Review of minibinder variants against an Agrococcus Activator of Hsp90 ATPase homologue

The target was the Activator of Hsp90 ATPase homologue 1/2-like C-terminal domain-containing protein from Agrococcus.

Target sequence: MPEFENPPATVDVPGVRVTRIVAVDADRGTVWRCLTEPELLARWLGDIAAFPDGVVAGATGRFAWTGEVVLAARIRELEPGSRFVFDWAEGILSDKASTVEMTLRDVDGQTQVHLVESGFPLEGDDASKRESLRALAAGWTVELDELVDLAEHLESASS

Starting binder sequence: EEEEEESDEERRMRREFLRMLVRLAFLIVRKFLLSFGGDPDVPKVIVKIFEGLREDKKKLKKEEKR

Computed backbone of the complex, before any changes:
């Protein structure tokens, strides 16, 4: 039988927001590990994720991709197994930070991941902003597909 | 034979290459968000790149499930 395919991320242009909702065939605890263990986080979001003081509310950290771009991050909310919210910005945290919110729910025997990124410091006219949001949405579509694959592989590897 | 079936190692390397391209594209989008806003053609190219990468990844997964 063909497998259900998660729909791509969507954009909210007036709200300046990207949303992706995915169903993951893995336990909520397994998905939570993929969001909050830095070595797992670096498997689907960046090449390096580091939170030297731990993944706890108020902690600062960084994400890095191969090359020279580093995003500084600060965890705003962390509710174990359920909600993870952080701000991030290139270089240092500033008023140019955007916010990533991830919420987990148990739905029909699967884990639903509801991701929203908002507060983007977009510049340019409306057409440029719209296309930037579409690119960000396309990126989250592929990155969350990586999260789904990682979590399902970890689940299948568990006895 | 002139058309060669891909080995398991070659498939793994292709998968890793696709992951690298996805991450590079994600970096580029974040960079333009902060540095080069205002040109709608760049984001349009980025969208096409991500869409192509997603399709390639789906094709690879289908090949692995047979």
């Amino acid at each position: 039988m063909p497998e259900f395919e998660n729909p791509p991320a969507t954009v909210d242009v007036p709200g300046v927001r990207v949303t992706r909702i995915v169903a993951v065939d893995a336990d909520r605890g397994t998905v939570w590990r993929c969001l909050t263990e830095p070595e797992l986080l670096a498997r689907w979001l960046g090449d390096i994720a580091a939170f030297p003081d731990g993944v706890v509310a108020g902690a600062t950290g960084r994400f890095a991709w191969t090359g020279e771009v580093v995003l500084a991050a600060r965890i705003r909310e962390l509710e174990p197994g359920s909600r993870f919210v952080f701000d991030w910005a290139e270089g240092i945290l500033s008023d140019k930070a955007s916010t990533v919110e991830m919420t987990l729910r148990d739905v029909d025997g699967q884990t639903q991941v509801h991701l929203v990124e908002s507060g983007f410091p977009l510049e340019g006219d409306d057409a440029s902003k719209r296309e930037s949001l579409r690119a960000l949405a396309a990126g989250w579509t592929v990155e969350l597909d990586e999260l789904v694959d990682l979590a399902e592989h970890l689940e299948s590897a568990s006895s | 034979e002139e058309e060669e079936e891909e080995s398991d190692e070659e498939r793994r390397m292709r998968r890793e290459f696709l992951r690298m391209l996805v991450r590079l594209a994600f970096l580029i989008v974040r960079k333009f968000l902060l540095s080069f806003g205002g040109d709608p053609d760049v984001p349009k190219v980025i969208v096409k790149i991500f869409e192509g990468l997603r399709e390639d990844k789906k094709k690879l997964k289908k090949e692995e499930k047979r």

All structures and binding effects here are model predictions, and experiments might show something different.

The first variant, F36G + K61R, left predicted binding about level with the starting design. In the binder's loop, Phe36 had made no lasting contact, whereas Gly36 formed a backbone hydrogen bond with the target's Glu123. On the second helix, Arg61 simply took over the lysine's salt bridge to the target's Asp149. The starting design stayed in place.

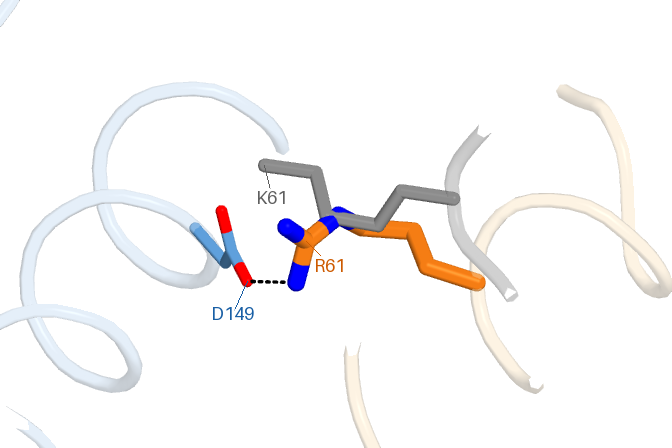
K61R beside the target's Asp149, with the old side chain in gray, the new one in orange and target residues in blue. The close-ups each come from a single predicted structure, whose polar contacts are dashed; only those that persist from model to model count as bonds in the text.

F26K + P40I also had no clear predicted effect and was not kept. Phe26, on the binder's first helix, had lain against the target's Leu45, Trp65, Gly139, Trp140 and Glu143. Lysine gave up part of that contact but reached the target's Trp44 backbone and Glu146, while Ile40 added contact with its Ala127. These gains may have offset the loss of the ring.

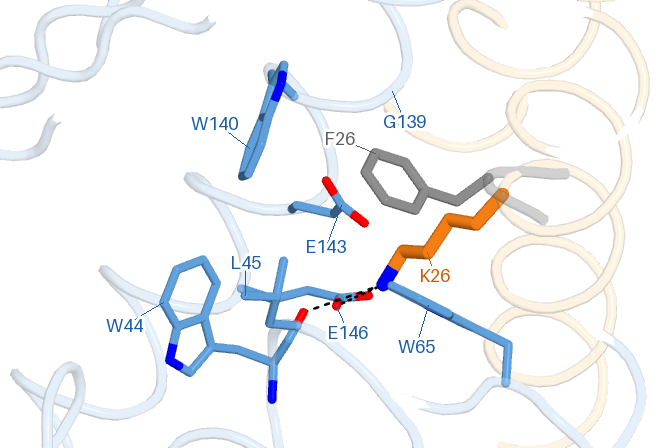
F26K among the target's Trp44, Leu45, Trp65, Trp140, Glu143 and Glu146.

R19I + L27V + F36G + K57F was expected to be a stronger binder and became the best design so far. Phe57 replaced a salt bridge to the target's Glu146 with packing against that residue, while still covering its Val142. Gly36 again bonded to the target's Glu123, and Val27 retained the leucine's contacts. Ile19 lost the arginine's bonds to the target's Arg43 backbone and Glu146, so these were evidently dispensable here. No single mutation could be credited.

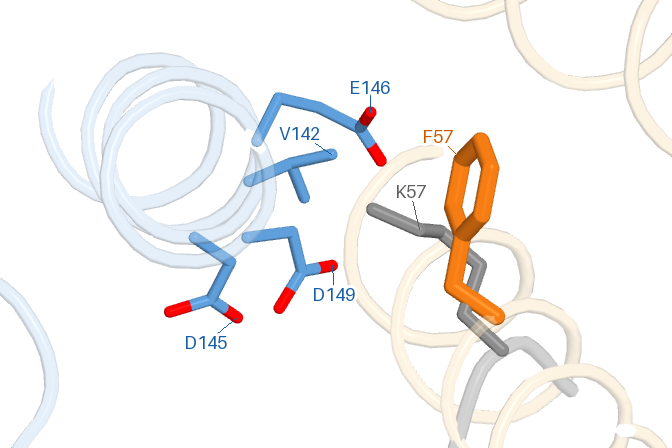
K57F near the target's Val142, Asp145, Glu146 and Asp149.

For V47E + R54G, the predicted effect was negative. Arg54, on the binder's second helix, had formed salt bridges with the target's Glu5 and Asp145, hydrogen-bonded to its Asn6 backbone and rested against its Thr141 and Val142. Glycine removed nearly all of this, which probably outweighed the new salt bridge from Glu47 to the target's Arg134.

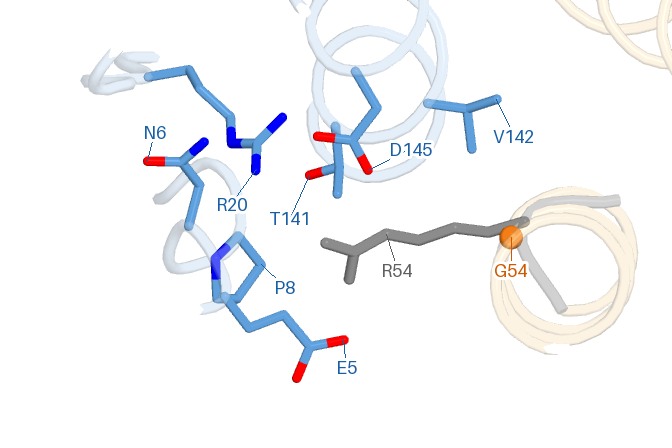
R54G facing the target's Glu5, Asn6, Thr141, Val142 and Asp145.

G36N + R54Y was expected to be a much weaker binder. Tyr54 still covered the target's Thr141 and Val142 but made none of the arginine's polar bonds, suggesting that bulk alone was not enough beside these acidic residues. Asn36 also lost the loop's hydrogen bond to the target's Glu123.

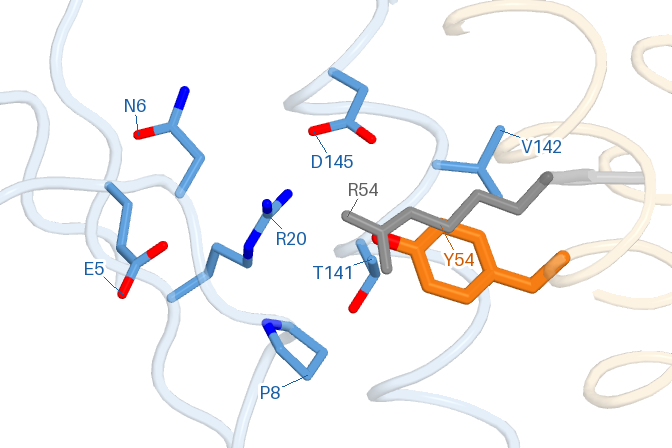
R54Y with the target's Glu5, Asn6, Thr141, Val142 and Asp145.

With R23M + F32T, predicted binding was essentially unchanged, and the pair was set aside. Arg23 had bonded to the target's Asp47 and to the backbone of its Ala42 and Arg43. Methionine instead lay against the target's Leu45 and Trp65, so nonpolar contact may have substituted for those bonds. Binder position 32 only grazed the target with either side chain.

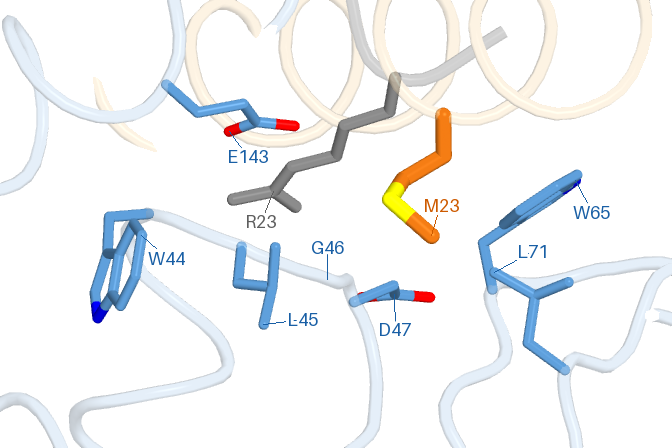
R23M next to the target's Leu45, Gly46, Asp47 and Trp65.

V27I + K58V made no appreciable difference to the prediction and was not adopted. The larger Ile27 reached the target's Leu71 as well as its Trp65 and Val69, while Val58 lost the lysine's salt bridge to the target's Glu5. The two effects were either small or canceled out.

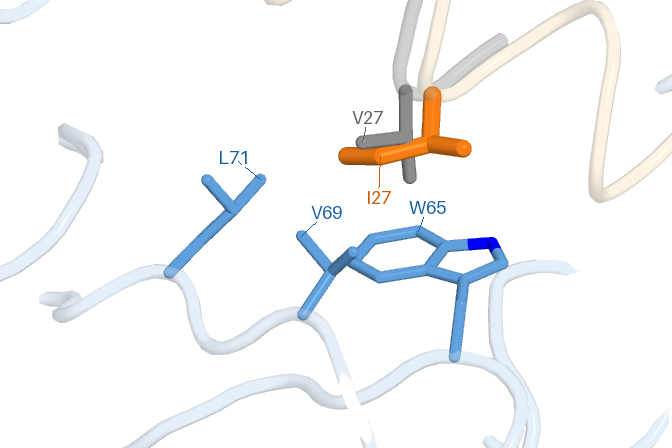
V27I against the target's Trp65, Val69 and Leu71.

The predicted effect of K31R + R54T was strongly negative. Arg31 preserved both the packing and the salt bridge with the target's Glu90. Thr54, short and uncharged, only brushed the target's Val142 and no longer bonded to its Glu5, Asn6 or Asp145, making it the likelier cause.

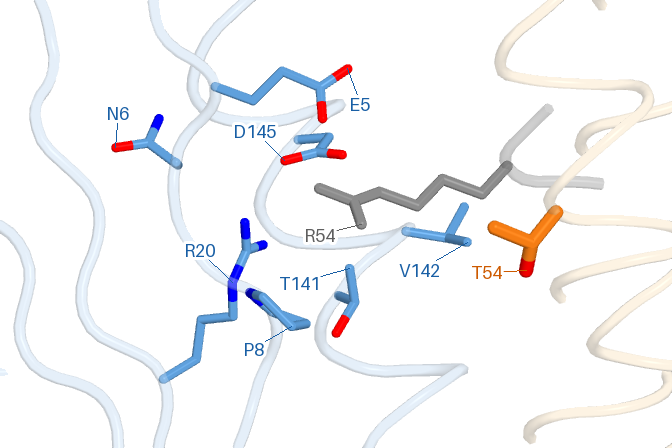
R54T opposite the target's Glu5, Asn6, Val142 and Asp145.

F26K + L34P was expected to be a weaker binder. Lys26 paired with the target's Glu143 and Glu146 but gave up the ring's contacts with its Trp88, Leu136, Gly139 and Trp140. Pro34 lost the leucine's contact with the target's Phe120 and may have distorted the end of the first helix. Since F26K had been tolerated earlier, the proline may have accounted for much of the decline.

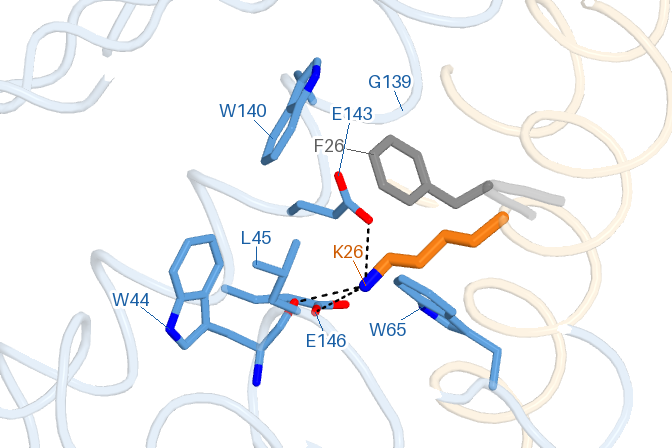
F26K with the target's Trp44, Trp65, Gly139, Trp140, Glu143 and Glu146.

V27I + R30P gave a large negative predicted effect. Ile27 touched the same residues as valine. Arg30 had lain against the target's Leu71 and Trp88 and bonded to its Ser98 and Glu117, and proline kept none of this. Proline also lacks the backbone amide hydrogen that a helix relies on, so it probably unsettled the first helix too.

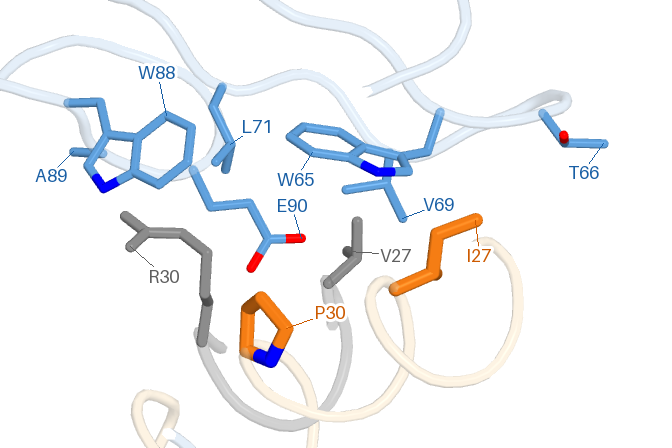
R30P and V27I near the target's Trp65, Val69, Leu71 and Trp88.

P43L + V47E had a positive predicted effect and was carried forward as the best design so far. Leu43, on the second helix, kept the proline's contacts with the target's Glu131 and Ser132 and extended to its Ala135. Glu47 formed a salt bridge with the target's Arg134, despite the like charge of its Glu131 nearby. This suggested that R54G had been the liability when V47E was tried before.

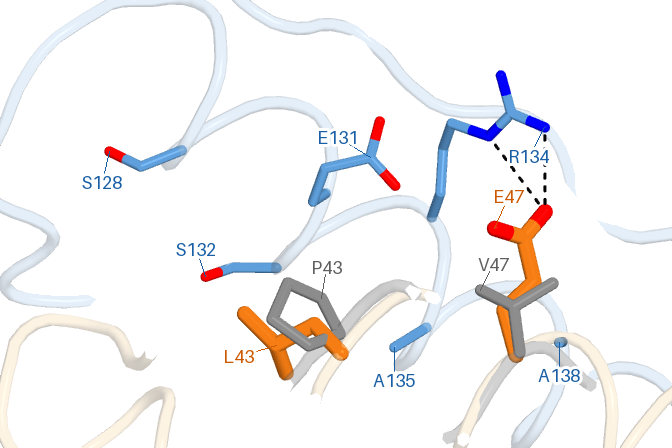
V47E and P43L along the target's Glu131, Ser132, Arg134 and Ala135.

I46P + F50M was expected to be a weaker binder. Phe50 had covered the target's Ala138, Gly139 and Val142, a patch of small side chains that plausibly suits a flat ring, and methionine no longer reached the valine. Ile46 had made little contact, but a proline there may have strained the second helix.

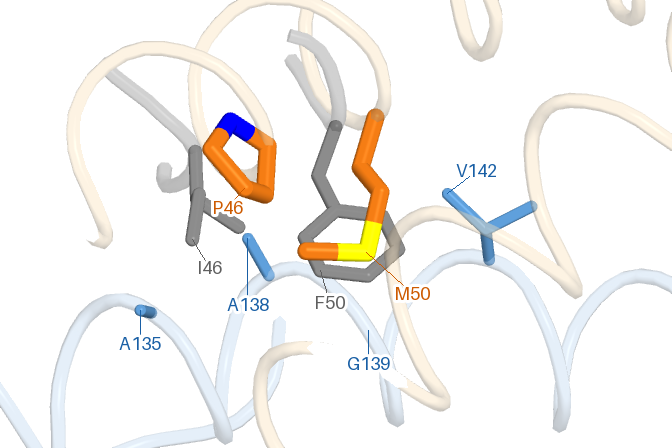
F50M and I46P beside the target's Ala135, Ala138, Gly139 and Val142.

For F26Y + K31F + L33F + R54M, the predicted effect was severely negative. The binder could not be placed reliably, so its new contacts were unknown. The mutations removed the charges that had paired with the target's Glu90, Glu5 and Asp145, and enlarged two side chains already fitted against its Leu136. Losing Arg54 matched earlier declines, but any of the four could have contributed.

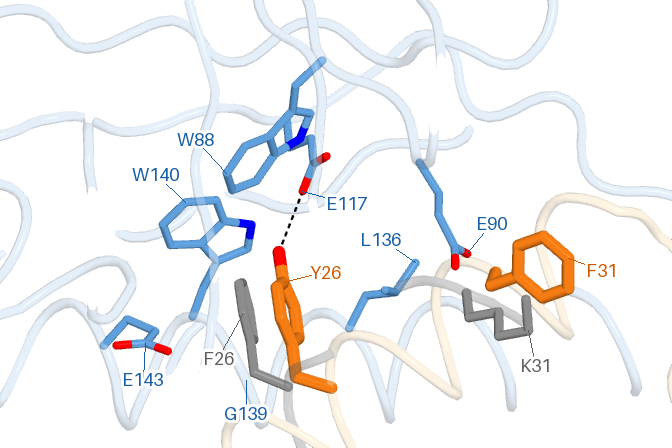
F26Y and K31F with the target's Glu90, Leu136, Trp140 and Glu143.

R30L + G38K was expected to be a weaker binder. Leu30 lay against the target's Trp65 and Trp88 but could not make the arginine's bonds to its Ser98 and Glu117. Lys38 only skimmed the target's Glu123, and it replaced a glycine whose flexibility the binder's loop may have needed. The contacts did not show which mutation was responsible.

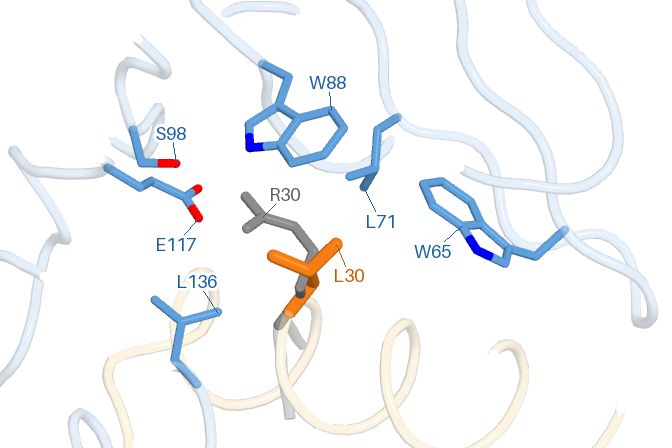
R30L among the target's Trp65, Trp88, Ser98 and Glu117.

R23K + L34F + E47T + R66E was neutral in the prediction and was not retained. Lys23 preserved the salt bridge to the target's Asp47, and Phe34 moved from the target's Phe120 to its Leu71, Trp88, Ala89 and Glu90. Thr47 exchanged the salt bridge with the target's Arg134 for a hydrogen bond to its Ala135 backbone. The binder's terminal residue stayed free of lasting contacts.

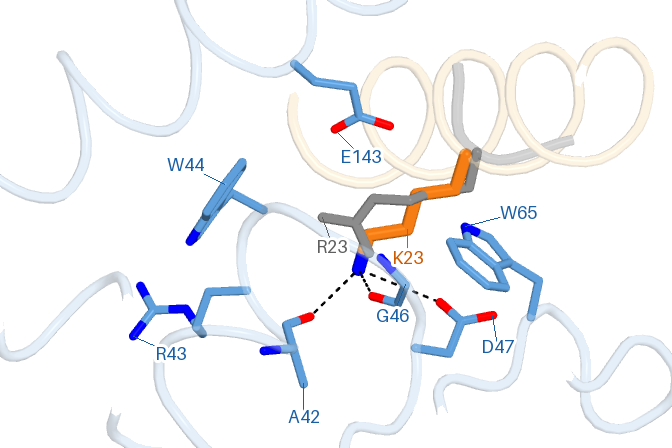
R23K by the target's Ala42, Arg43, Gly46, Asp47 and Trp65.

Predicted binding held steady with I19V + K61E, leaving the best design so far unchanged. Val19, like isoleucine, was only in slight contact with the target's Glu146. Glu61 turned a salt bridge with the target's Asp149 into a like-charge pairing at no evident cost, which suggested that this peripheral bridge mattered little.

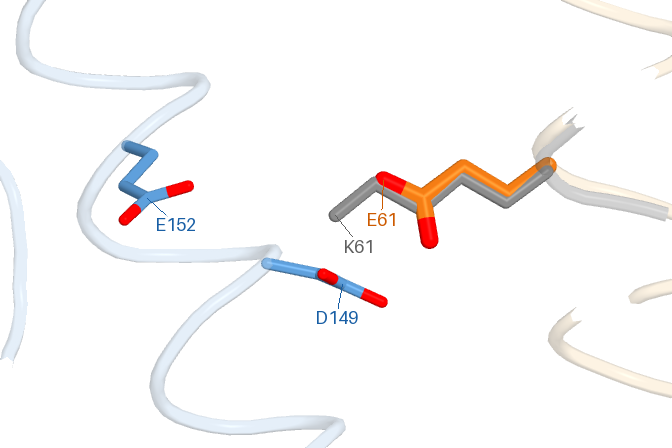
K61E near the target's Asp149 and Glu152.

R30L + K61R was expected to be a stronger binder and became the best design so far. Leu30 again gave up the arginine's polar bonds, but this time it nestled against the target's Leu136 as well as Trp65 and Trp88, a hydrophobic setting suited to leucine. Arg61 bridged to both Glu146 and Asp149 of the target. Each mutation had appeared before without a gain, so the benefit seemed to depend on context, and G38K became the likelier cause of the earlier decline.

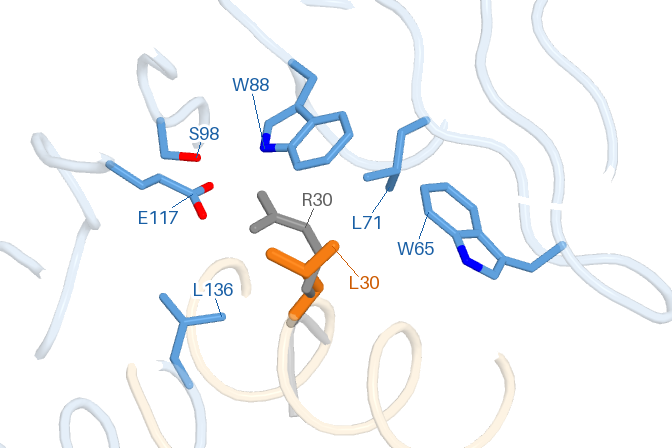
R30L with the target's Trp65, Leu71, Trp88 and Leu136.

The predicted effect of V22T + R23K + F26K + R61K was negative. Lys26 formed a salt bridge with the target's Glu143 but lost the ring's contacts with its Leu45, Leu136, Gly139 and Trp140. Lys23 made fewer backbone hydrogen bonds, Lys61 no longer reached the target's Glu146, and Thr22 put a polar group against its Val142. Several modest losses may have added up.

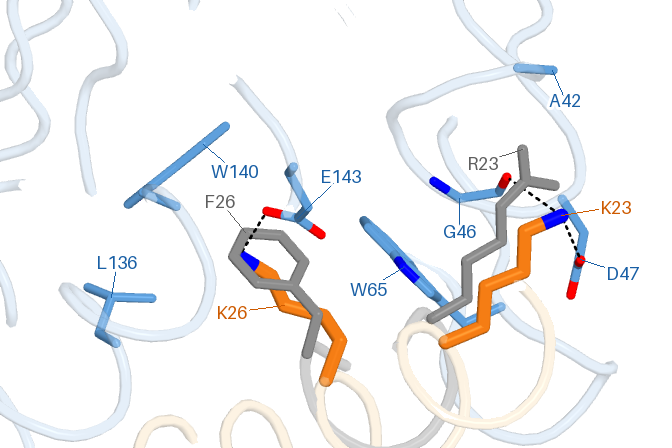
R23K and F26K among the target's Gly46, Asp47, Trp65, Leu136, Trp140 and Glu143.

L43I + E47D + R54K + R61K was expected to be a far weaker binder, although every mutation was conservative. Lys54 kept the positive charge but lost the bonds to the target's Asn6 and Asp145, hinting that arginine's reach and branched tip mattered. The binder's shorter Asp47 missed the target's Arg134 while staying near its Glu131. Ile43 touched only that glutamate, and Lys61 lost the bridge to the target's Glu146.

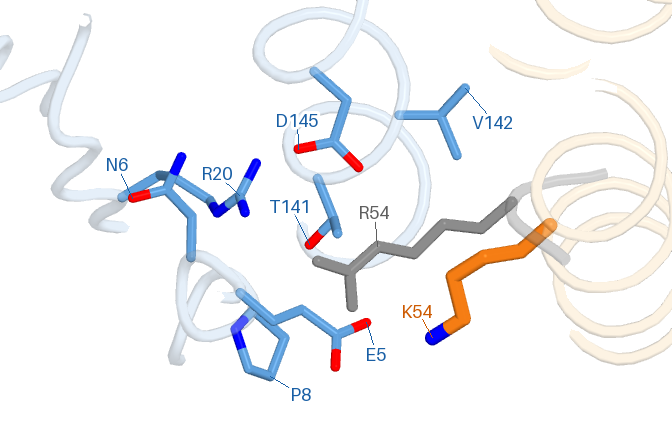
R54K facing the target's Glu5, Asn6, Thr141, Val142 and Asp145.

The best design overall carried R19I + L27V + R30L + F36G + P43L + V47E + K57F + K61R. It was expected to be a much stronger binder than the starting design, and its interface was modelled with confidence.

Final binder sequence: EEEEEESDEERRMRREFLIMLVRLAFVIVLKFLLSGGGDPDVLKVIEKIFEGLREDFKKLRKEEKR

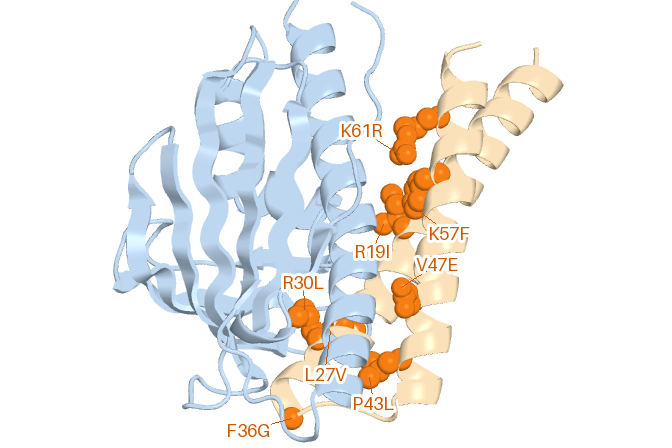
The whole final complex, with the target in pale blue, the binder in pale orange and side chains that differ from the start as orange spheres.

For this target, the predictions most consistently favored arginine at binder position 54, bonded to the target's Asn6 and Asp145. Every variant that replaced it, even with lysine, did worse, although each also carried other mutations. They also favored a hydrophobic face on the first helix, with Phe26, Val27, Leu30 and Leu33 covering the surface around the target's Trp65, Trp88, Leu136 and Trp140. On the second helix, the preferred design used Leu43, Phe50 and Phe57 to follow the target helix from Glu131 to Glu146, and a glycine at loop position 36 accompanied a backbone bond to the target's Glu123.

Complementary charges lined the edges, with the binder's Arg23, Glu47 and Arg61 meeting the target's Asp47, Arg134 and Asp149 respectively, but all three positions tolerated other chemistry in some variant. The predictions argued against losing Arg54 and against introducing proline at helical positions 30, 34 or 46. More tentatively, they disfavored lysine in place of Phe26 or Gly38.